Scientist: What surface does this minibinder cover on its target, an EthD domain-containing protein from Chaetothyriales?

The target sequence is: MGLDKSPKNPTFEMLSEKAGGNRQPYYKIMFFLNKKPDISDEDFHKHWEMVHADLTVATKAFRDVSILRYVQYHQTTEIKTEASSLGLTCLPYDGCTEMYVKDLNDWKSFTDSPEFKSVLASDSRRFIGQASVMVGYESVIYGDAIPSLGGKDGVSRSDL

The 66-residue starting binder is: MDSEDFFAELYERQSPKFEGNLDILYRFSRKFLKFFRENADGPDPDEIEEAFEDWFEDFLRDLAAA

Here is the predicted structure of the unmutated complex.
């Protein structure tokens, strides 16, 4: 049995089939990270946020390739413990790097750069044990788009 | 060797010397990124390599003075 295509009278017109969705005009690349086993949780998060981040945005390649947005998502032991106490089963990652690009070739150009292959690769080897990747687009359902990326807001609070 | 591999080789030529000291490696890396930015569009690999050697000697002097 297939899924129903769409309701005839949607609660929110912008979520209707006629509206065509609210895909944002960029790719989001997510790198799910695990720390090296021989460093502390605190050292992983501090180094990532204070050292690795600085080196990354300081590269000429980062400037030249037009990475639209760089966000670090930190899943500390304390946060996982709190989430577990609320009944959530957290994924076994220490964090996620989120990179926003207009074109996946921009990301390829960044990873092909001398700075990525040397400085950033060297630094990554000091604190990152493993990384897994997910690539997709964002569809904004409720809330504001990211103002500088040319997206379109979802359902607003005033429309609820 | 294309120009992108050339600069990576310069970095990796010296960076292992500092892998035992996180603070020094970070300082080296930051200053190397500035060196790269100033020299990446340079026309002559031999001149850039000579500049790198002078730059690295200056880095070592600054490190010893700190």
């Amino acid at each position: 049995m297939g899924l129903d295509k769409s309701p005839k009278n949607p609660t929110f017109e912008m979520l209707s089939e006629k509206a065509g969705g609210n895909r944002q005009p960029y790719y989001k690349i997510m790198f799910f990270l695990n720390k090296k086993p021989d460093i502390s949780d605190e050292d992983f998060h501090k180094h990532w946020e204070m050292v690795h981040a600085d080196l990354t945005v300081a590269t000429k390649a980062f400037r030249d390739v037009s990475i639209l947005r760089y966000v670090q998502y930190h899943q500390t032991t304390e946060i996982k413990t709190e989430a577990s106490s609320l009944g959530l089963t957290c994924l076994p990652y220490d964090g996620c790097t989120e990179m926003y690009v207009k074109d996946l070739n921009d990301w390829k150009s960044f990873t092909d750069s001398p700075e990525f292959k040397s400085v950033l690769a060297s630094d990554s080897r000091r604190f990152i044990g493993q990384a897994s990747v997910m690539v997709g687009y964002e569809s904004v359902i409720y809330g504001d788009a990211i103002p500088s990326l040319g997206g379109k807001d979802g359902v607003s609070r005033s429309d609820l | 060797m294309d120009s992108e591999d050339f600069f990576a080789e310069l970095y990796e030529r010296q960076s292992p010397k500092f892998e035992g000291n996180l603070d020094i490696l970070y300082r080296f890396s930051r200053k190397f990124l500035k060196f790269f930015r100033e020299n990446a569009d340079g026309p002559d690999p031999d001149e850039i390599e000579e500049a790198f050697e002078d730059w690295f000697e200056d880095f070592l002097r600054d490190l010893a003075a700190a």

Colleague: It covers a mostly helical surface, where hydrophobic side chains lie among serines and charged residues. All the structures and binding outcomes here are computer predictions, not measurements.

Scientist: With the starting binder as the baseline, what do the substitutions Glu4→Trp, Glu12→Ala and Phe36→Leu do?

Colleague: They are predicted to impair binding. In the binder's first helix, Trp4 meets target Pro114 as glutamate did, and Ala12 loses a marginal contact. In the second helix, Leu36 keeps target Pro114 and Glu115 but loses Lys60. Binder Ser29 and Leu33 also leave target Leu55, so lost packing may be the cost.

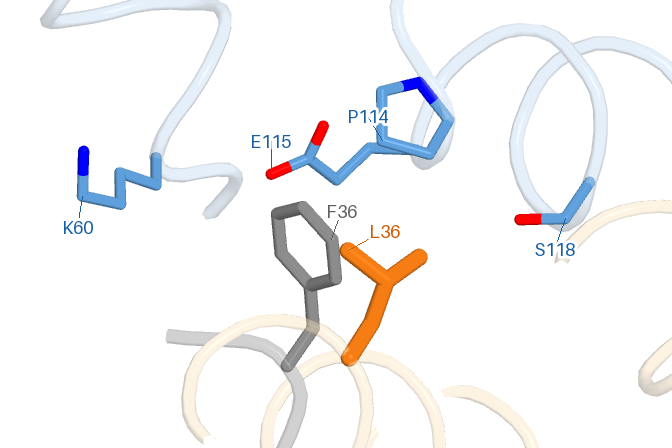
Phe36→Leu near target Lys60, Pro114 and Glu115, with the old side chain gray, the new one orange and target residues blue. The close-ups each come from a single predicted structure, whose polar contacts are dashed; some don't hold up in repeat predictions, and the text doesn't count them.

Scientist: What about Tyr11→Trp, Glu12→Pro and Arg30→Trp?

Colleague: Predicted binding is far weaker, and the binder has no reliable placement. In the baseline, Tyr11 rests against target Ser118, Val119 and Ser122, while Arg30 forms a salt bridge with target Asp54. Tryptophan cannot replace that charge, and proline may disrupt the first helix.

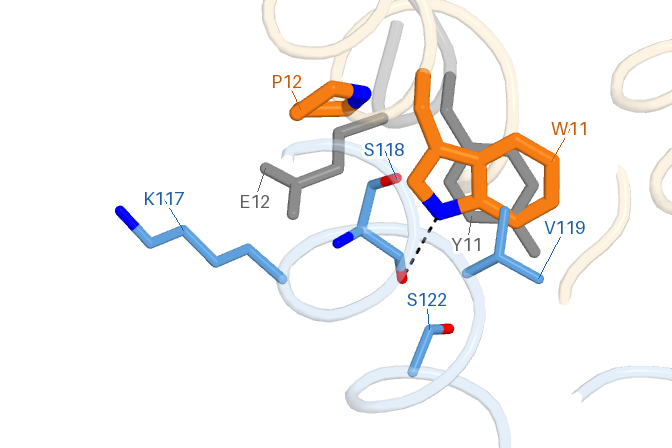
Tyr11→Trp and Glu12→Pro near target Lys117, Ser118, Val119 and Ser122.

Scientist: And Ala8→Gly, Ser15→Ala and Tyr26→Arg?

Colleague: This design is predicted to improve binding and becomes the baseline. The binder shifts, with Gly8's backbone hydrogen-bonding to target Ser118 and Ser122, and Ala15 meeting target Arg126. Arg26 lies against target Met50 and Val51, giving up tyrosine's contacts with Asp54 and Leu55. Glycine may let the first helix approach more closely, though its effect is not isolated.

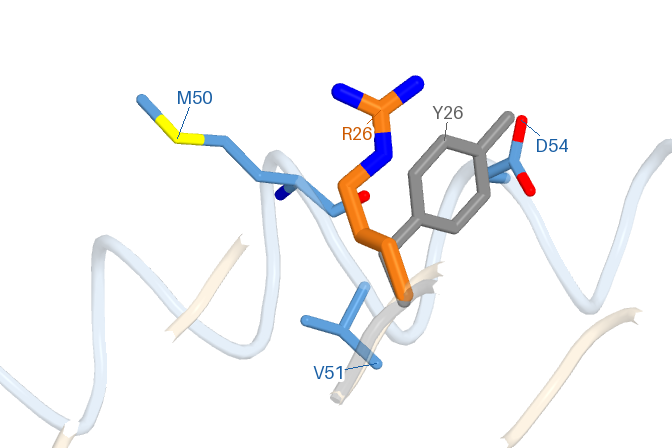
Tyr26→Arg near target Met50, Val51 and Asp54, with the old binder laid onto the new pose.

Scientist: How do Glu4→Gln, Leu33→Arg and Arg37→Trp fare?

Colleague: They are predicted to destabilize the complex severely, leaving its arrangement uncertain. Baseline Leu33 nestles among target Leu55, Ala58, Thr59, Glu115 and Val119, a largely hydrophobic pocket that probably suits arginine poorly. Trp37 also cannot reproduce Arg37's salt bridge to target Glu115.

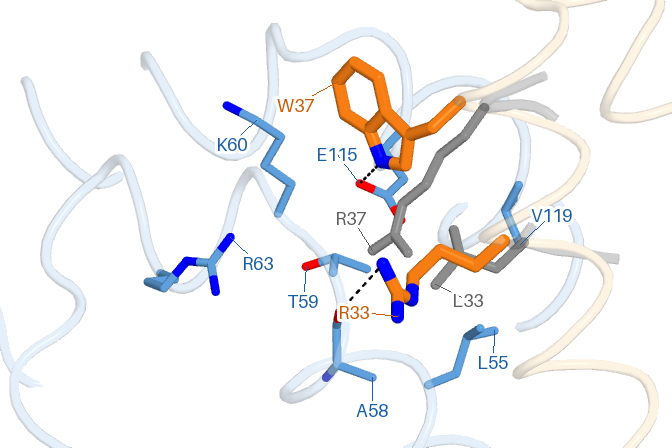
Leu33→Arg and Arg37→Trp near target Leu55, Ala58, Glu115 and Val119.

Scientist: What happens with Gly8→Leu and Ala15→Asn?

Colleague: The pair is expected to hurt badly, and no dependable bound structure emerges. Leucine may crowd the spot where Gly8's backbone approaches target Ser118 and Ser122. Asparagine also replaces the small methyl group beside target Arg126, so either could contribute.

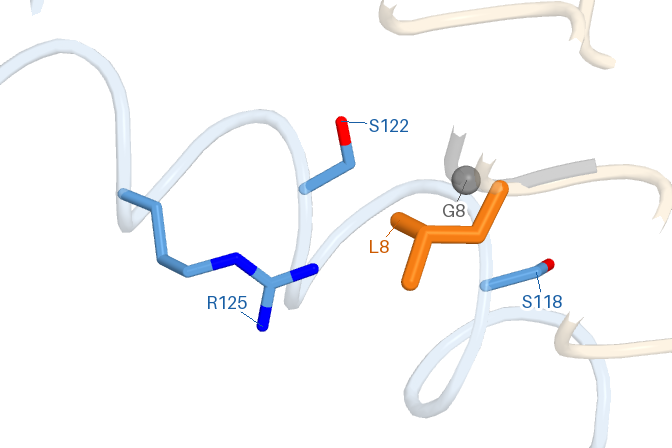
Gly8→Leu near target Ser118, Ser122 and Arg125.

Scientist: And Glu4→Leu, Arg37→Asn and Ala40→Leu?

Colleague: Predicted binding is stronger, making this the baseline. Leu4 retains glutamate's contacts with target Pro114, Lys117 and Ser118. Asn37 hydrogen-bonds to target Glu115, replacing arginine's salt bridge there and its bond to Ala58. In the binder's loop, Leu40 reaches target Pro114, which alanine did not. Covering that nonpolar ring plausibly contributes.

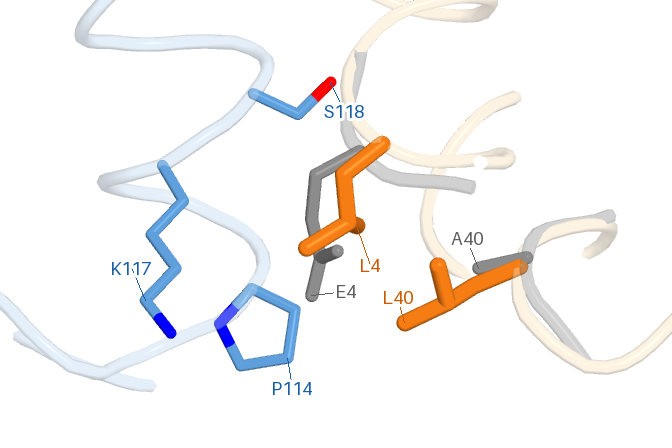
Glu4→Leu and Ala40→Leu near target Pro114, Lys117 and Ser118.

Scientist: What of Glu12→Val, Arg30→Ile and Phe36→Leu?

Colleague: They are predicted to be very harmful. The salt bridges from Glu12 to target Arg125 and from Arg30 to target Asp54 disappear. Leu36 only grazes target Pro114, Glu115, Ser118 and Val119, which the larger ring covered. Binder Leu4 and Gly8 lose their backbone hydrogen bonds to the target too.

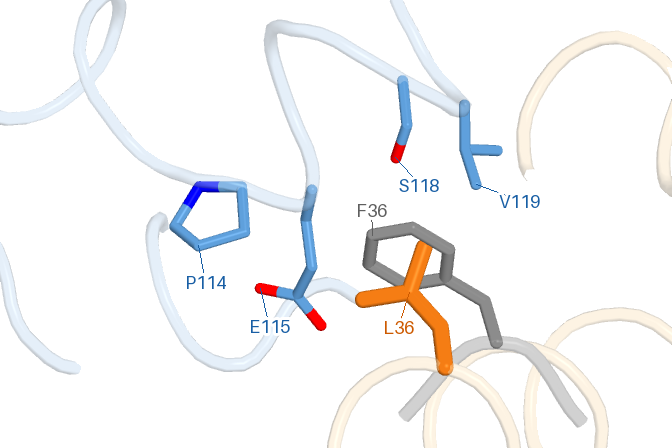
Phe36→Leu near target Pro114, Glu115, Ser118 and Val119.

Scientist: How about Ser29→Ala with Leu33→Val?

Colleague: That design is predicted to impair binding greatly. Ala29 still touches target Leu55, but Val33 keeps only Val119 from the target's pocket. Valine is hydrophobic, yet seems too short to fill the space.

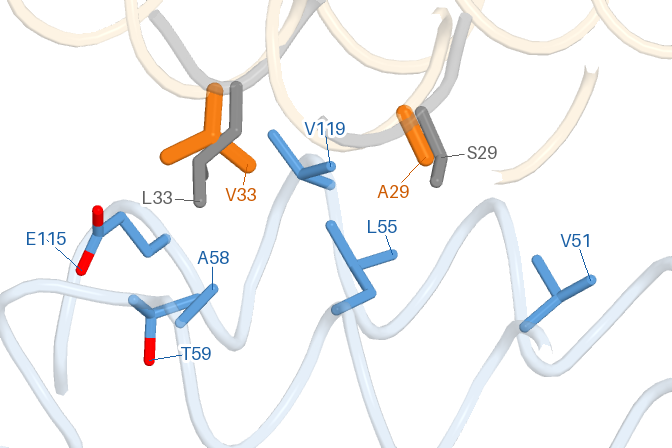
Leu33→Val and Ser29→Ala near target Leu55, Ala58, Thr59 and Val119.

Scientist: And Pro16→Tyr with Arg26→Lys?

Colleague: Predicted binding is about the same, so the baseline stays. Binder residue 16 only skims target Arg126 either way. Lys26 trades target Met50 and Val51 for Asp54, and Gly8 loses its bond to target Ser122, suggesting some tolerance for rearrangement.

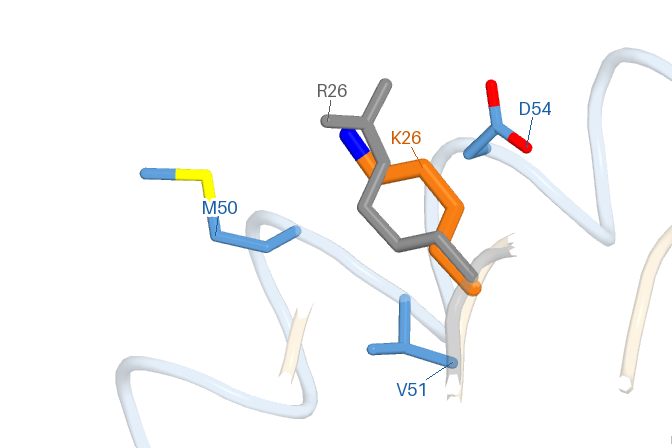
Arg26→Lys near target Met50, Val51 and Asp54.

Scientist: What do Phe7→Gly, Gly8→Phe and Arg26→Gln do?

Colleague: They are expected to hurt greatly. Phe8 spreads over target Ser118, Ala121, Ser122 and Arg125, but binder Leu4 loses target Ser118 and binder Glu12 leaves target Ser122, as though the ring props the helix away. Gly7, like the phenylalanine it replaces, hardly meets the target, but may loosen the helix. Gln26 keeps the bond to target Met50 while dropping the positive charge.

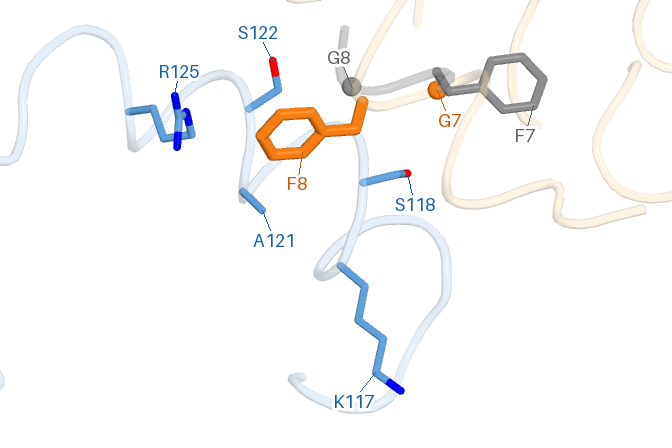
Gly8→Phe and Phe7→Gly near target Ser118, Ala121, Ser122 and Arg125.

Scientist: What about Lys17→Glu, Ser29→Ala and Glu53→Arg?

Colleague: These are predicted to be harmless but bring no gain, and are not kept. Binder positions 17 and 53 make no lasting target contact, and Ala29 meets target Leu55 as serine does. This points to Val33 as the likely problem in the earlier design containing Ala29.

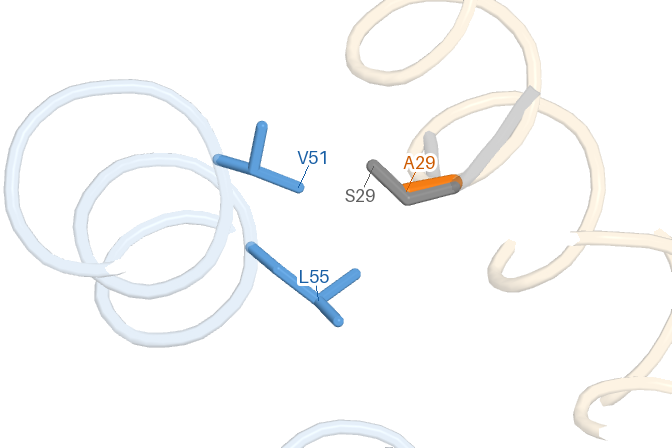
Ser29→Ala near target Val51 and Leu55.

Scientist: And Leu4→Gln, Glu12→Asp and Leu22→Glu?

Colleague: Predicted binding is much weaker. Gln4 preserves leucine's contacts, though with a polar side chain. The shorter Asp12 keeps the salt bridge to target Arg125 but loses Ser122. Glu22 adds contact with target Met50 and Val51, yet lies near target Asp43, where like charges may repel.

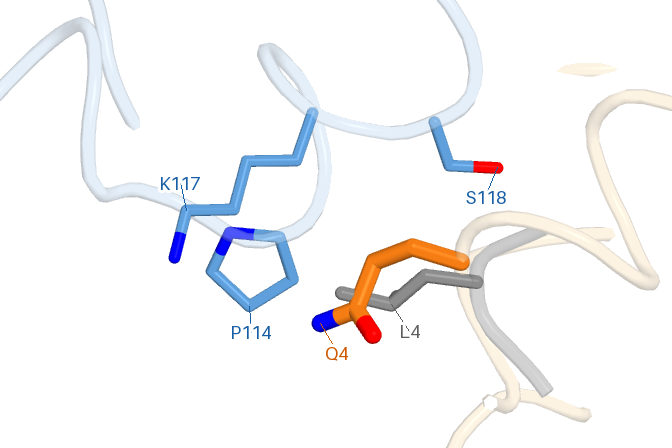
Leu4→Gln near target Pro114, Lys117 and Ser118.

Scientist: How do Phe7→His and Leu33→Ile fare?

Colleague: They are predicted to destabilize the complex markedly. Ile33 retains target Leu55 and Val119 but misses Ala58, Thr59 and Glu115, suggesting that branching matters as well as size. His7 remains at the fringe of the interface, though it could affect the binder's fold.

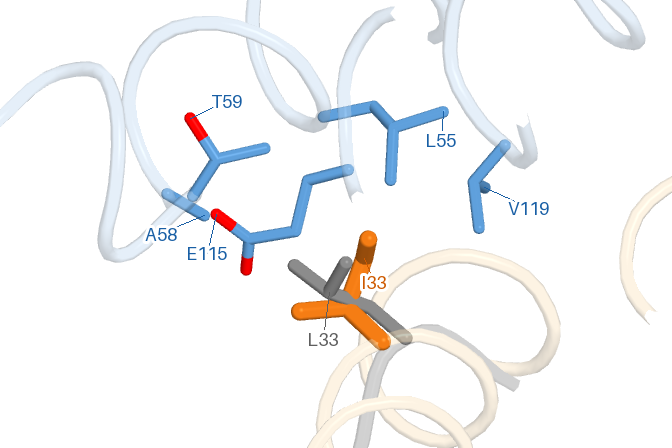
Leu33→Ile near target Leu55, Ala58, Thr59, Glu115 and Val119.

Scientist: What if Leu33→Ile comes with Leu4→Pro and Glu19→Gln?

Colleague: This too is predicted to be very harmful. Ile33 loses the same contacts, and Pro4 gives up target Pro114. In the binder's loop, Gln19 gains hydrogen bonds to target His47 and Arg126, which apparently cannot compensate.

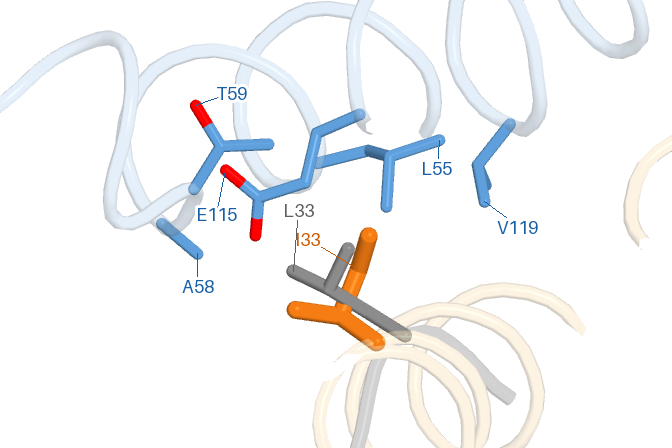
Leu33→Ile beside target Leu55, Ala58, Thr59, Glu115 and Val119.

Scientist: And Leu22→Ile, Arg26→Tyr and Leu40→Asn?

Colleague: Together they are predicted to impair binding sharply. Ile22 adds target Val51, but Tyr26 leaves target Met50 and Val51 for Asp54, and Asn40 lets go of target Pro114. Even the unchanged Leu33 loses target Glu115 and Val119, so the disturbance seems to spread into the pocket.

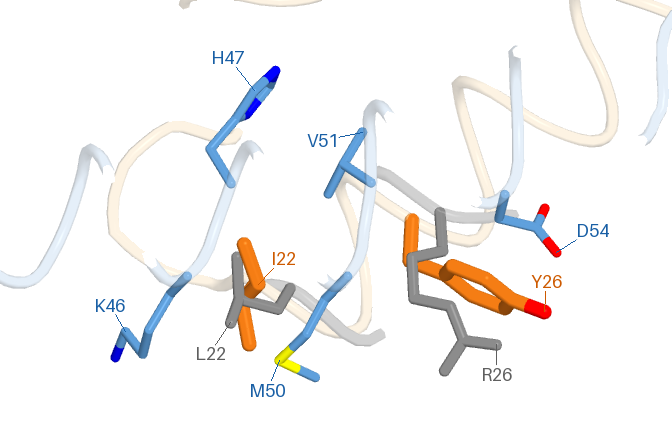
Arg26→Tyr and Leu22→Ile near target Lys46, Met50, Val51 and Asp54.

Scientist: What happens with Leu33→Ala and Leu40→Glu?

Colleague: Far weaker binding is predicted. Ala33 merely brushes target Leu55, probably leaving the pocket unfilled. Glu40 still reaches target Pro114, but brings a charge to a nonpolar ring. Binder Arg26, Arg30 and Asn37 also lose contacts.

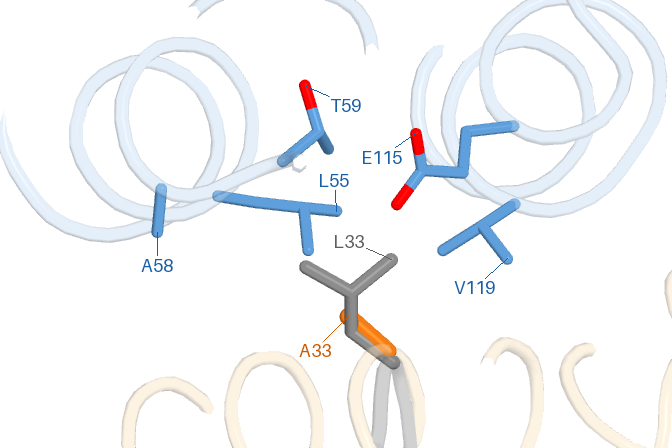
Leu33→Ala near target Leu55, Ala58, Thr59 and Val119.

Scientist: How about Leu22→Ile with Leu25→Asp?

Colleague: The pair is predicted to stabilize the complex and joins the baseline. Ile22 keeps target Lys46 and adds Met50, which binder Arg26 releases. Asp25 leaves target His47, keeps Val51 and forms a salt bridge with Arg126. Binder Tyr11 and the backbone of Ala15 also gain hydrogen bonds to that arginine, so a polar network around it may explain the gain.

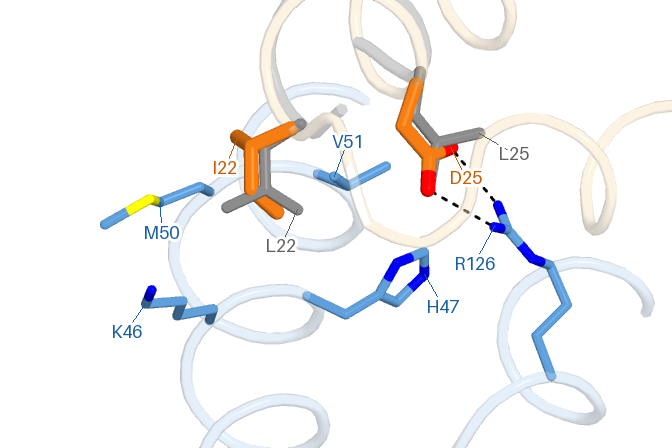
Leu22→Ile and Leu25→Asp near target Lys46, Met50, Val51 and Arg126.

Scientist: And Pro16→Ala, Ser29→Ala and Phe52→Thr?

Colleague: They are expected to hurt. Their own contacts hardly explain it: Ala16 loses only a glancing touch, Ala29 keeps target Leu55, and position 52, in the binder's third helix, has no stable target contact. The effect may be indirect, since Glu12 loses its hydrogen bond to target Ser122 and Glu19 its salt bridge to target Arg126.

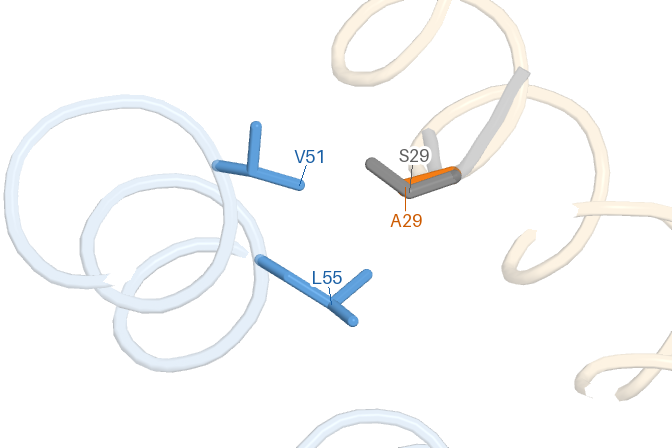
Ser29→Ala beside target Val51 and Leu55.

Scientist: Which design is best overall?

Colleague: It is the one carrying Glu4→Leu, Ala8→Gly, Ser15→Ala, Leu22→Ile, Leu25→Asp, Tyr26→Arg, Arg37→Asn and Ala40→Leu. Its predicted binding is far stronger than the starting binder's, and its interface is modelled with confidence.

Its sequence is: MDSLDFFGELYERQAPKFEGNIDIDRRFSRKFLKFFNENLDGPDPDEIEEAFEDWFEDFLRDLAAA

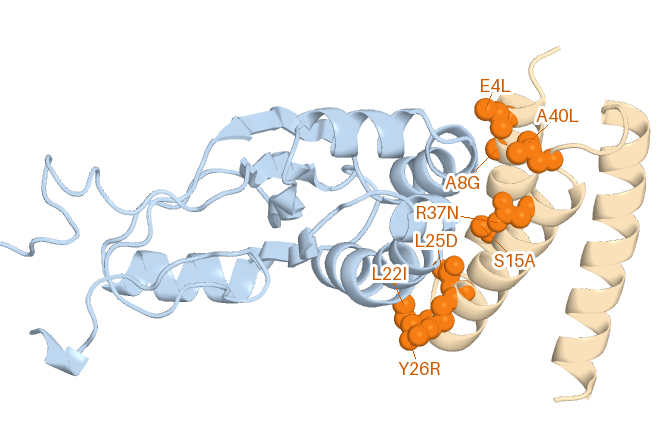
The whole final complex, with the target pale blue, the binder pale orange and side chains that differ from the start as orange spheres.

Scientist: So what does this target want from a binder?

Colleague: The predictions favor a closely fitted hydrophobic center: binder Leu33 in the pocket around target Leu55 and Val119, Phe36 beside it, and leucines at 4 and 40 against target Pro114. They favor small residues along the first helix, with Gly8 at target Ser118 and Ser122 and Ala15 at target Arg126. Around these, they favor complementary charges: binder Glu12 for target Arg125, binder Glu19 and Asp25 for target Arg126, and binder Arg26 and Arg30 for target Asp54.

Because the substitutions come in groups, individual roles remain inferences. Still, the predictions argue against bulk at binder position 8, a shorter, differently branched or charged side chain at 33, leucine at 36, and an acid at 22 near target Asp43.